# Substitutions in a minibinder against a DUF4348 protein

The target was a DUF4348 domain-containing protein from Hymenobacter.

Target sequence: MTGTIRLLLTAFLLLSSSIAYCQGVSEPFILQQLLDLPELQQYFHIDLPGRLPLKLLRNSDESQGLQLEKFGRPVLLLTPAQAKQQAVKDYVNIRKIPAHATADTLTYTLAYPIEGALCRARFVRKKAGWIMYDYSLVEQ

Starting binder: RRRRPRVRRHDVPPDEALAVLRRFLPRHPALAEAVFARLRAIAAARRPAPENSVEALFREGGRPRMLFARARRDERGRPRFELQLFDYR

Predicted structure:
Amino acid sequence: MTGTIRLLLTAFLLLSSSIAYCQGVSEPFILQQLLDLPELQQYFHIDLPGRLPLKLLRNSDESQGLQLEKFGRPVLLLTPAQAKQQAVKDYVNIRKIPAHATADTLTYTLAYPIEGALCRARFVRKKAGWIMYDYSLVEQ
Amino acid sequence: RRRRPRVRRHDVPPDEALAVLRRFLPRHPALAEAVFARLRAIAAARRPAPENSVEALFREGGRPRMLFARARRDERGRPRFELQLFDYR
């Protein structure tokens, strides 16, 4: 009884670690797919001063090794403190919804508050990586 | 401040795409050819999102414009090119 339970817990922990590792490796592909949403592009008013480079709000522990490009320029990663200190209002905020995560599915939100755009998107694990299979965009 | 660019959108098969790109980019024919060639390469390689898109920023009459294009496949596996031209005012 006890040995079987410990083996199942050990296997679960190893599986969970593998899932977390795979998600970390694939996250730039998820973020780029969100930034590339067709209906979102109109909100990135690239004609306005200061809107480029695009700014993404990220905690410092989530920014290591993250490299994204949009509109021919690197996306600038800012912590909430940096955004406040620099008075940056045109940031994108992307969050994973942990309660919706399974081994094969993920849900993310994207907010672009300065333009009132809010997206919710769902991703499925495929051989080529995490692929968006539906989304919604609302203007608030 | 809310400002919406004028957006022209087409979702076409590859054999119609170059004509659309030339209409989008009448003063930039080399760019139209380059975008088309890139989309064909993406489709041939079956590159998945987000490696399936092309962005081109350019200026026309002092105004910024952005071309955003994606190569996808429809439900029957046929290639489709989504082409969007954003004209910021």

All structures and binding outcomes here were computed, not measured.

## 1. Positions 55 and 70

The first mutant changed the binder's E to V at position 55 and R to F at position 70. E55 had formed a salt bridge with target K70 and a hydrogen bond to target F71's backbone, while R70 rested on target P38. As a result, much predicted affinity was lost. No reliable binding arrangement emerged. Valine cannot make glutamate's polar bonds, but either substitution could have been responsible.

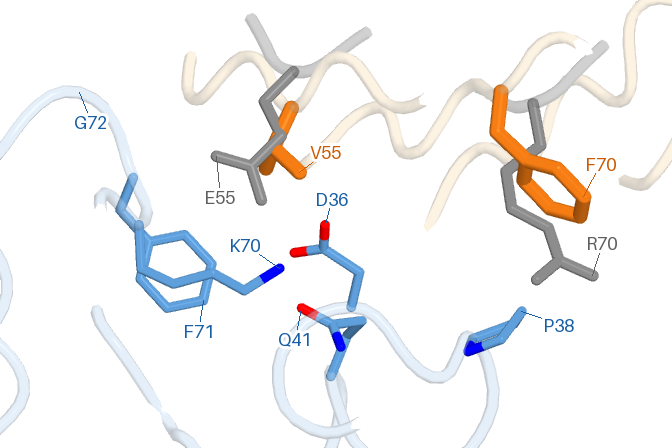
Substitutions at binder positions 55 and 70 near target P38, K70 and F71, with old side chains gray, new ones orange and target residues blue. Here and below, any dashes link polar atoms that lie close in one sampled model; some don't hold up in repeat predictions, and the text doesn't count them.

## 2. Position 68

This mutant changed F to W at position 68, a strand site lying against target D36. Versus the incumbent, still the starting design, it was predicted to bind far worse. Its placement was uncertain, perhaps because the larger indole did not fit.

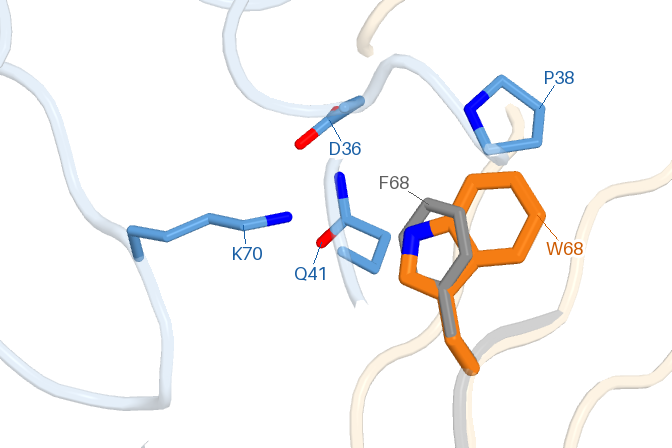
F to W at position 68, overlaid on the earlier pose near target D36 and P38.

## 3. Position 57

The substitution was L to N at position 57, where leucine had nestled against target I46 and F71. Bearing it, the binder was expected to bind far less strongly. The model could not place it confidently. A polar amide probably suited these hydrophobic neighbors poorly.

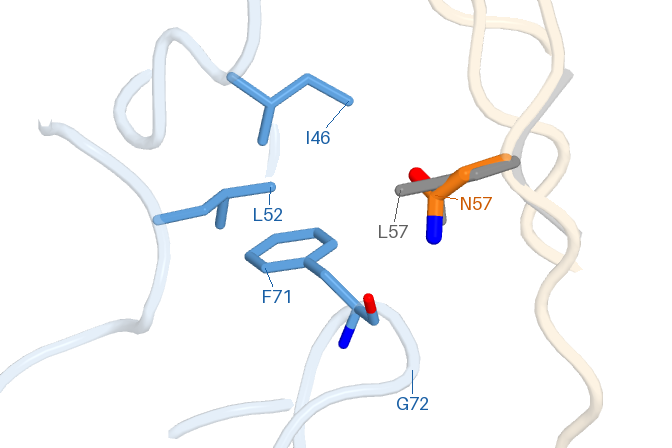
L to N at position 57, overlaid on the earlier pose near target I46 and F71.

## 4. Position 51

Next came E to R at position 51, a loop site that had only grazed target F29. With it adopted, the target was predicted to be held far more tightly, and the mutant became the incumbent.

R51 lay along target Q32 and formed a salt bridge with D36, despite the nearby positive K70. Binder F68 and Q84 gained contacts with target P38, while A49 and P50 loosened their hold. Offering acidic D36 an opposite charge likely helped.

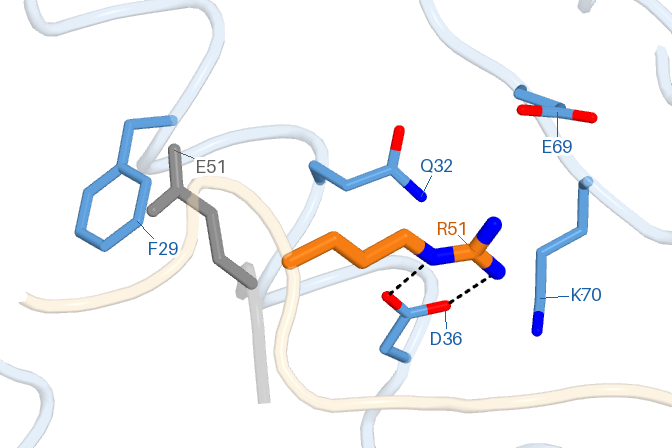
E to R at position 51, with target Q32, D36 and K70.

## 5. Position 60

This mutant changed E to A at position 60, which had no lasting target contact. Predicted affinity was neither gained nor lost to any clear degree, and the incumbent stayed. Alanine also remained off the interface, plausibly explaining the tolerance, although binder S53 lost touch with target D36.

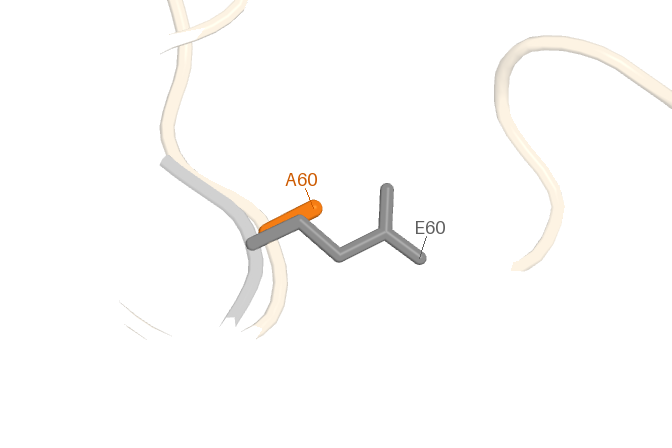
E to A at position 60, with no target residue close enough to draw.

## 6. Positions 70 and 82

R to Q at position 70 was paired with E to K at position 82. R70 had leaned on target P38, which E82 only brushed. Versus the incumbent, the mutant bound better in the prediction, and both substitutions were carried forward.

Q70 kept the P38 contact and hydrogen-bonded to target D36's backbone, while K82 settled against P38. Either could have helped, as neither was tested alone.

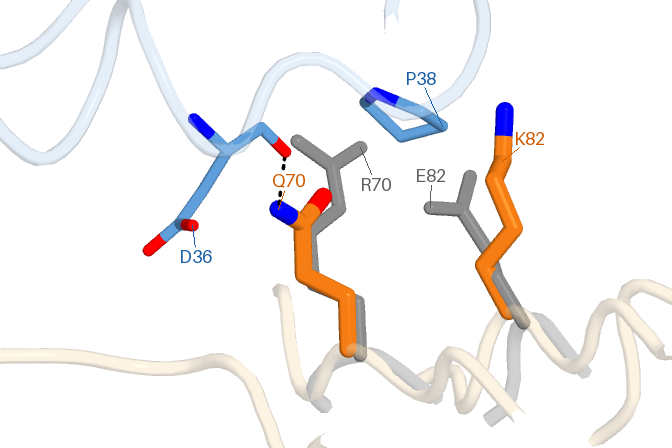
R to Q at position 70 and E to K at position 82, with target D36 and P38.

## 7. Positions 68 and 84

The substitutions were F to A at position 68 and Q to D at position 84. F68 had touched target D36, P38 and Q41, and Q84 had hydrogen-bonded to P38's backbone. Bearing both, the binder was predicted to bind far less strongly. No dependable complex emerged. Removing the ring, adding an acid, or both may have been the cause.

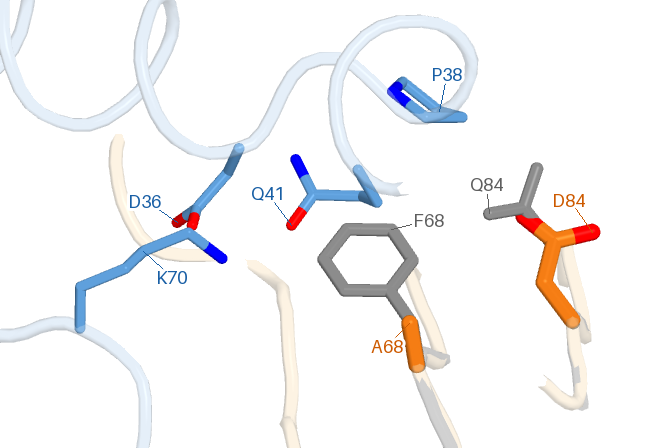
Substitutions at binder positions 68 and 84, overlaid on the earlier pose near target D36, P38 and Q41.

## 8. Positions 55 and 88

This mutant combined E to R at position 55 with Y to R at position 88. E55 had paired with target K70, and Y88 had lain across target H45, I46 and D47. With these adopted, the target was expected to be held far more weakly. The binding arrangement was unresolved. Repulsion from K70 and loss of the tyrosine ring were both plausible reasons.

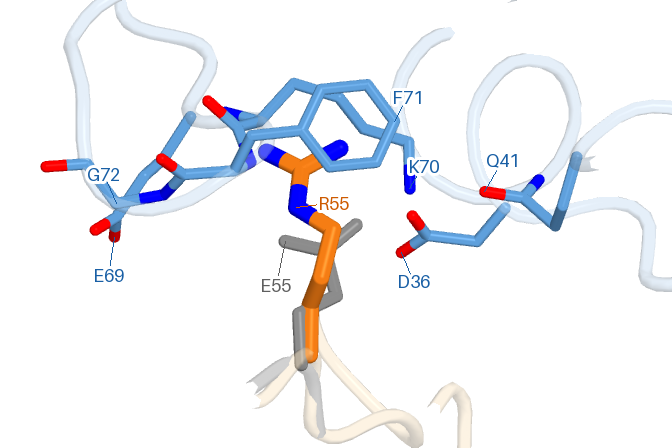
E to R at position 55, overlaid on the earlier pose near target K70 and F71.

## 9. Position 84

Here the substitution was Q to M at position 84, where glutamine had touched target P38 and bonded to its backbone. Computed affinity was essentially unchanged, and the incumbent stayed. M84 kept the contact without the hydrogen bond, suggesting that the bond was dispensable, although a new salt bridge from binder R9 to target E39 may have compensated.

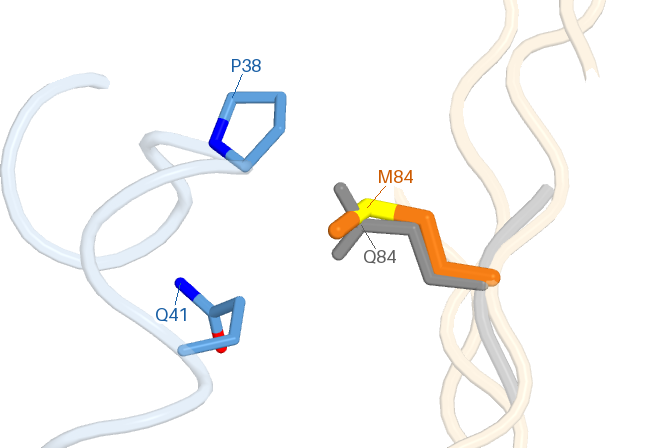
Q to M at position 84, with target P38 and Q41.

## 10. Positions 5 and 84

P to I at position 5 accompanied Q to E at position 84. P5 had rested on target Q42, and Q84 on P38. Versus the incumbent, the mutant was predicted to bind far worse.

Both new residues kept those neighbors, but the hydrogen bond to P38 disappeared, and binder R4 lost target Y43 and E115. Proline may have braced the N-terminal loop, or the acid may have been unwelcome beside a backbone carbonyl.

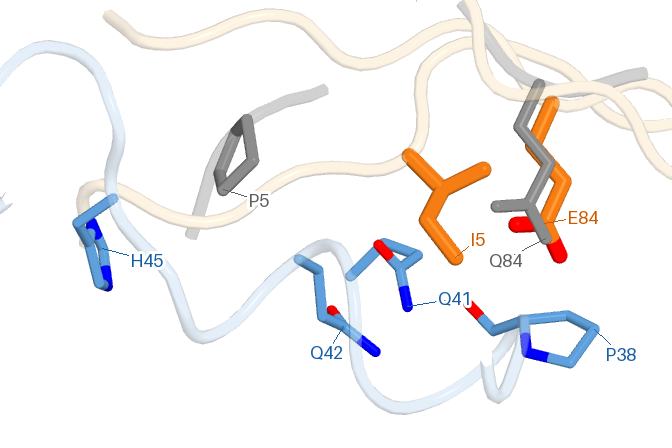
P to I at position 5 and Q to E at position 84, with target P38 and Q42.

## 11. Position 53

The substitution was S to D at position 53, which sat against target D36. Bearing it, the binder was modelled to bind less strongly. D53 put a negative charge beside D36, and binder R51 lost some contact with that residue. Repulsion between the carboxylates was the likely cause.

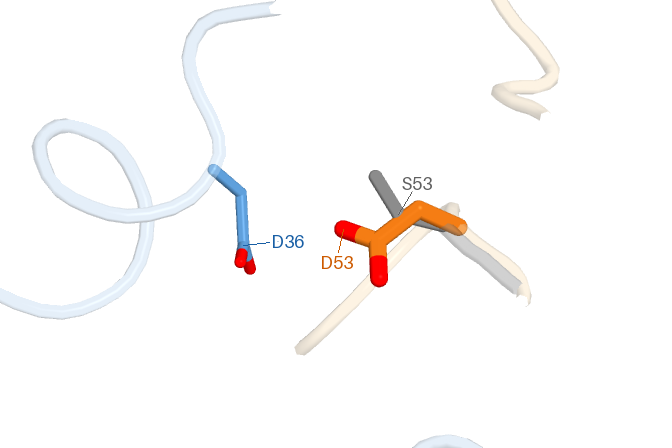
S to D at position 53 beside target D36, with the old binder overlaid on the new pose.

## 12. Positions 51 and 84

This mutant changed R to N at position 51 and Q to Y at position 84, residues that had bonded to target D36 and P38, respectively. With both adopted, the target was predicted to be held more weakly.

N51 touched target Q32 but offered no salt bridge. Y84 met P38 without a hydrogen bond, and binder K82 lost that neighbor. The missing charge pair plausibly mattered, though its effect was not isolated.

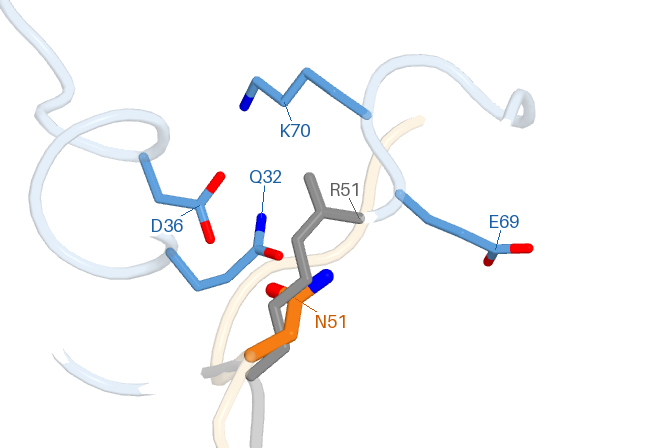
R to N at position 51, with target Q32, D36 and K70.

## 13. Position 50

Next was P to V at position 50, a loop site that now only skimmed target F29 and Q32. Predicted affinity hardly moved, and the incumbent stayed. Valine merely brushed F29, so the position probably contributed little.

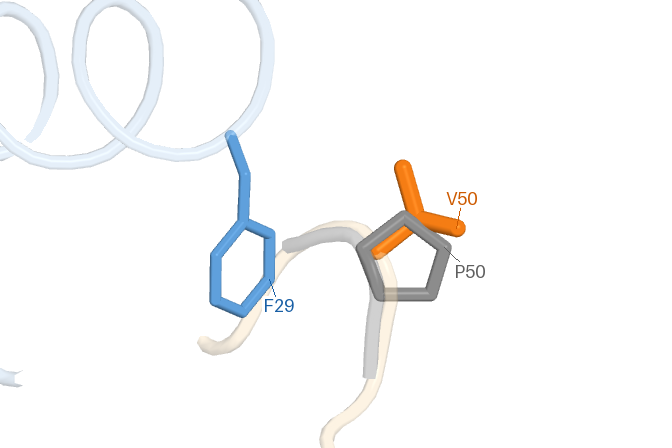
P to V at position 50, with target F29.

## 14. Positions 55 and 86

E to L at position 55 came with F to V at position 86. E55 had bonded to target K70 and F71, and F86 had covered target Q41 and Q42. Versus the incumbent, the mutant was expected to bind far worse.

L55 touched F71 but made neither polar bond, V86 fell out of steady contact, and binder R4 lost bonds to target H45 and E115. Missing polar partners and the shorter reach of valine may both have contributed.

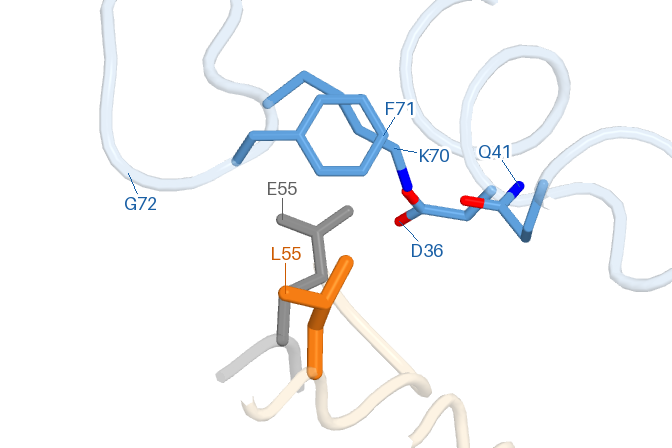
E to L at position 55, with target D36, K70 and F71.

## 15. Positions 51 and 68

This mutant paired R to N at position 51 with F to Y at position 68. Both old residues had contacted target D36, and F68 also P38 and Q41. Bearing the pair, the binder was predicted to bind less strongly.

Y68 hydrogen-bonded to target K70 and the D36 backbone but left P38, while N51 scarcely reached D36. The new bonds apparently did not offset the lost salt bridge and packing, and tyrosine's own effect remained unknown.

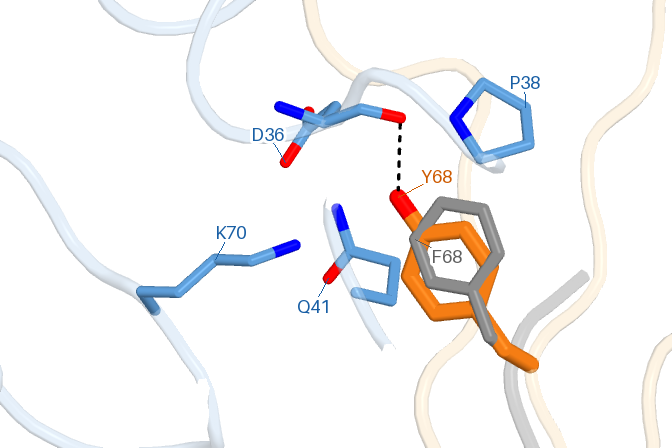
F to Y at position 68, with target D36, P38, Q41 and K70.

## 16. Positions 68 and 84

The substitutions were F to R at position 68 and Q to H at position 84, both sites bordering target P38. With them adopted, the target was expected to be held far more weakly. No trustworthy placement was found. Arginine may have substituted poorly for the compact phenyl ring, but histidine could have shared the blame.

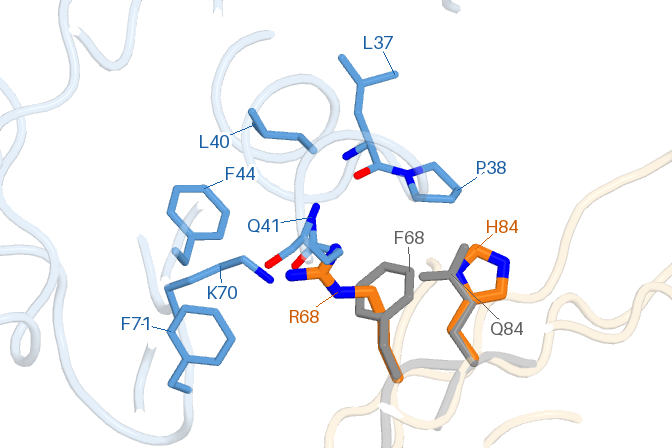
Substitutions at binder positions 68 and 84, overlaid on the earlier pose near target P38, Q41 and K70.

## What the predictions favor

The best design was mutant 6, carrying R51, Q70 and K82. It had a confidently modelled interface and was predicted to bind far better than the start.

Final binder: RRRRPRVRRHDVPPDEALAVLRRFLPRHPALAEAVFARLRAIAAARRPAPRNSVEALFREGGRPRMLFAQARRDERGRPRFKLQLFDYR

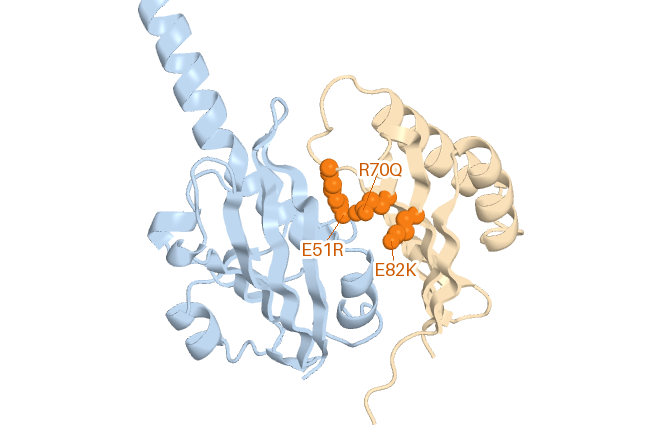
The final complex, with the target pale blue, the binder pale orange and side chains differing from the start as orange spheres.

Around target D36, the predictions favored a long, positive side chain at binder position 51 and no acid at 53. Against target I46 and F71, they favored hydrophobic L57 over a polar amide. At 68, phenylalanine fared best, and larger tryptophan was strongly disfavored. Beside target P38, Q70 and K82 helped as a pair, while position 84 accepted glutamine or methionine.

Evidence from paired substitutions was less direct. It favored keeping acidic E55 opposite target K70, aromatic F86 and Y88 against the stretch from Q41 to D47, and P5 in the loop whose R2 and R4 paired with target E115 and E139. It also cautioned against acids at 84. Binder positions 50 and 60 each tolerated the substitution tried, offering little to gain.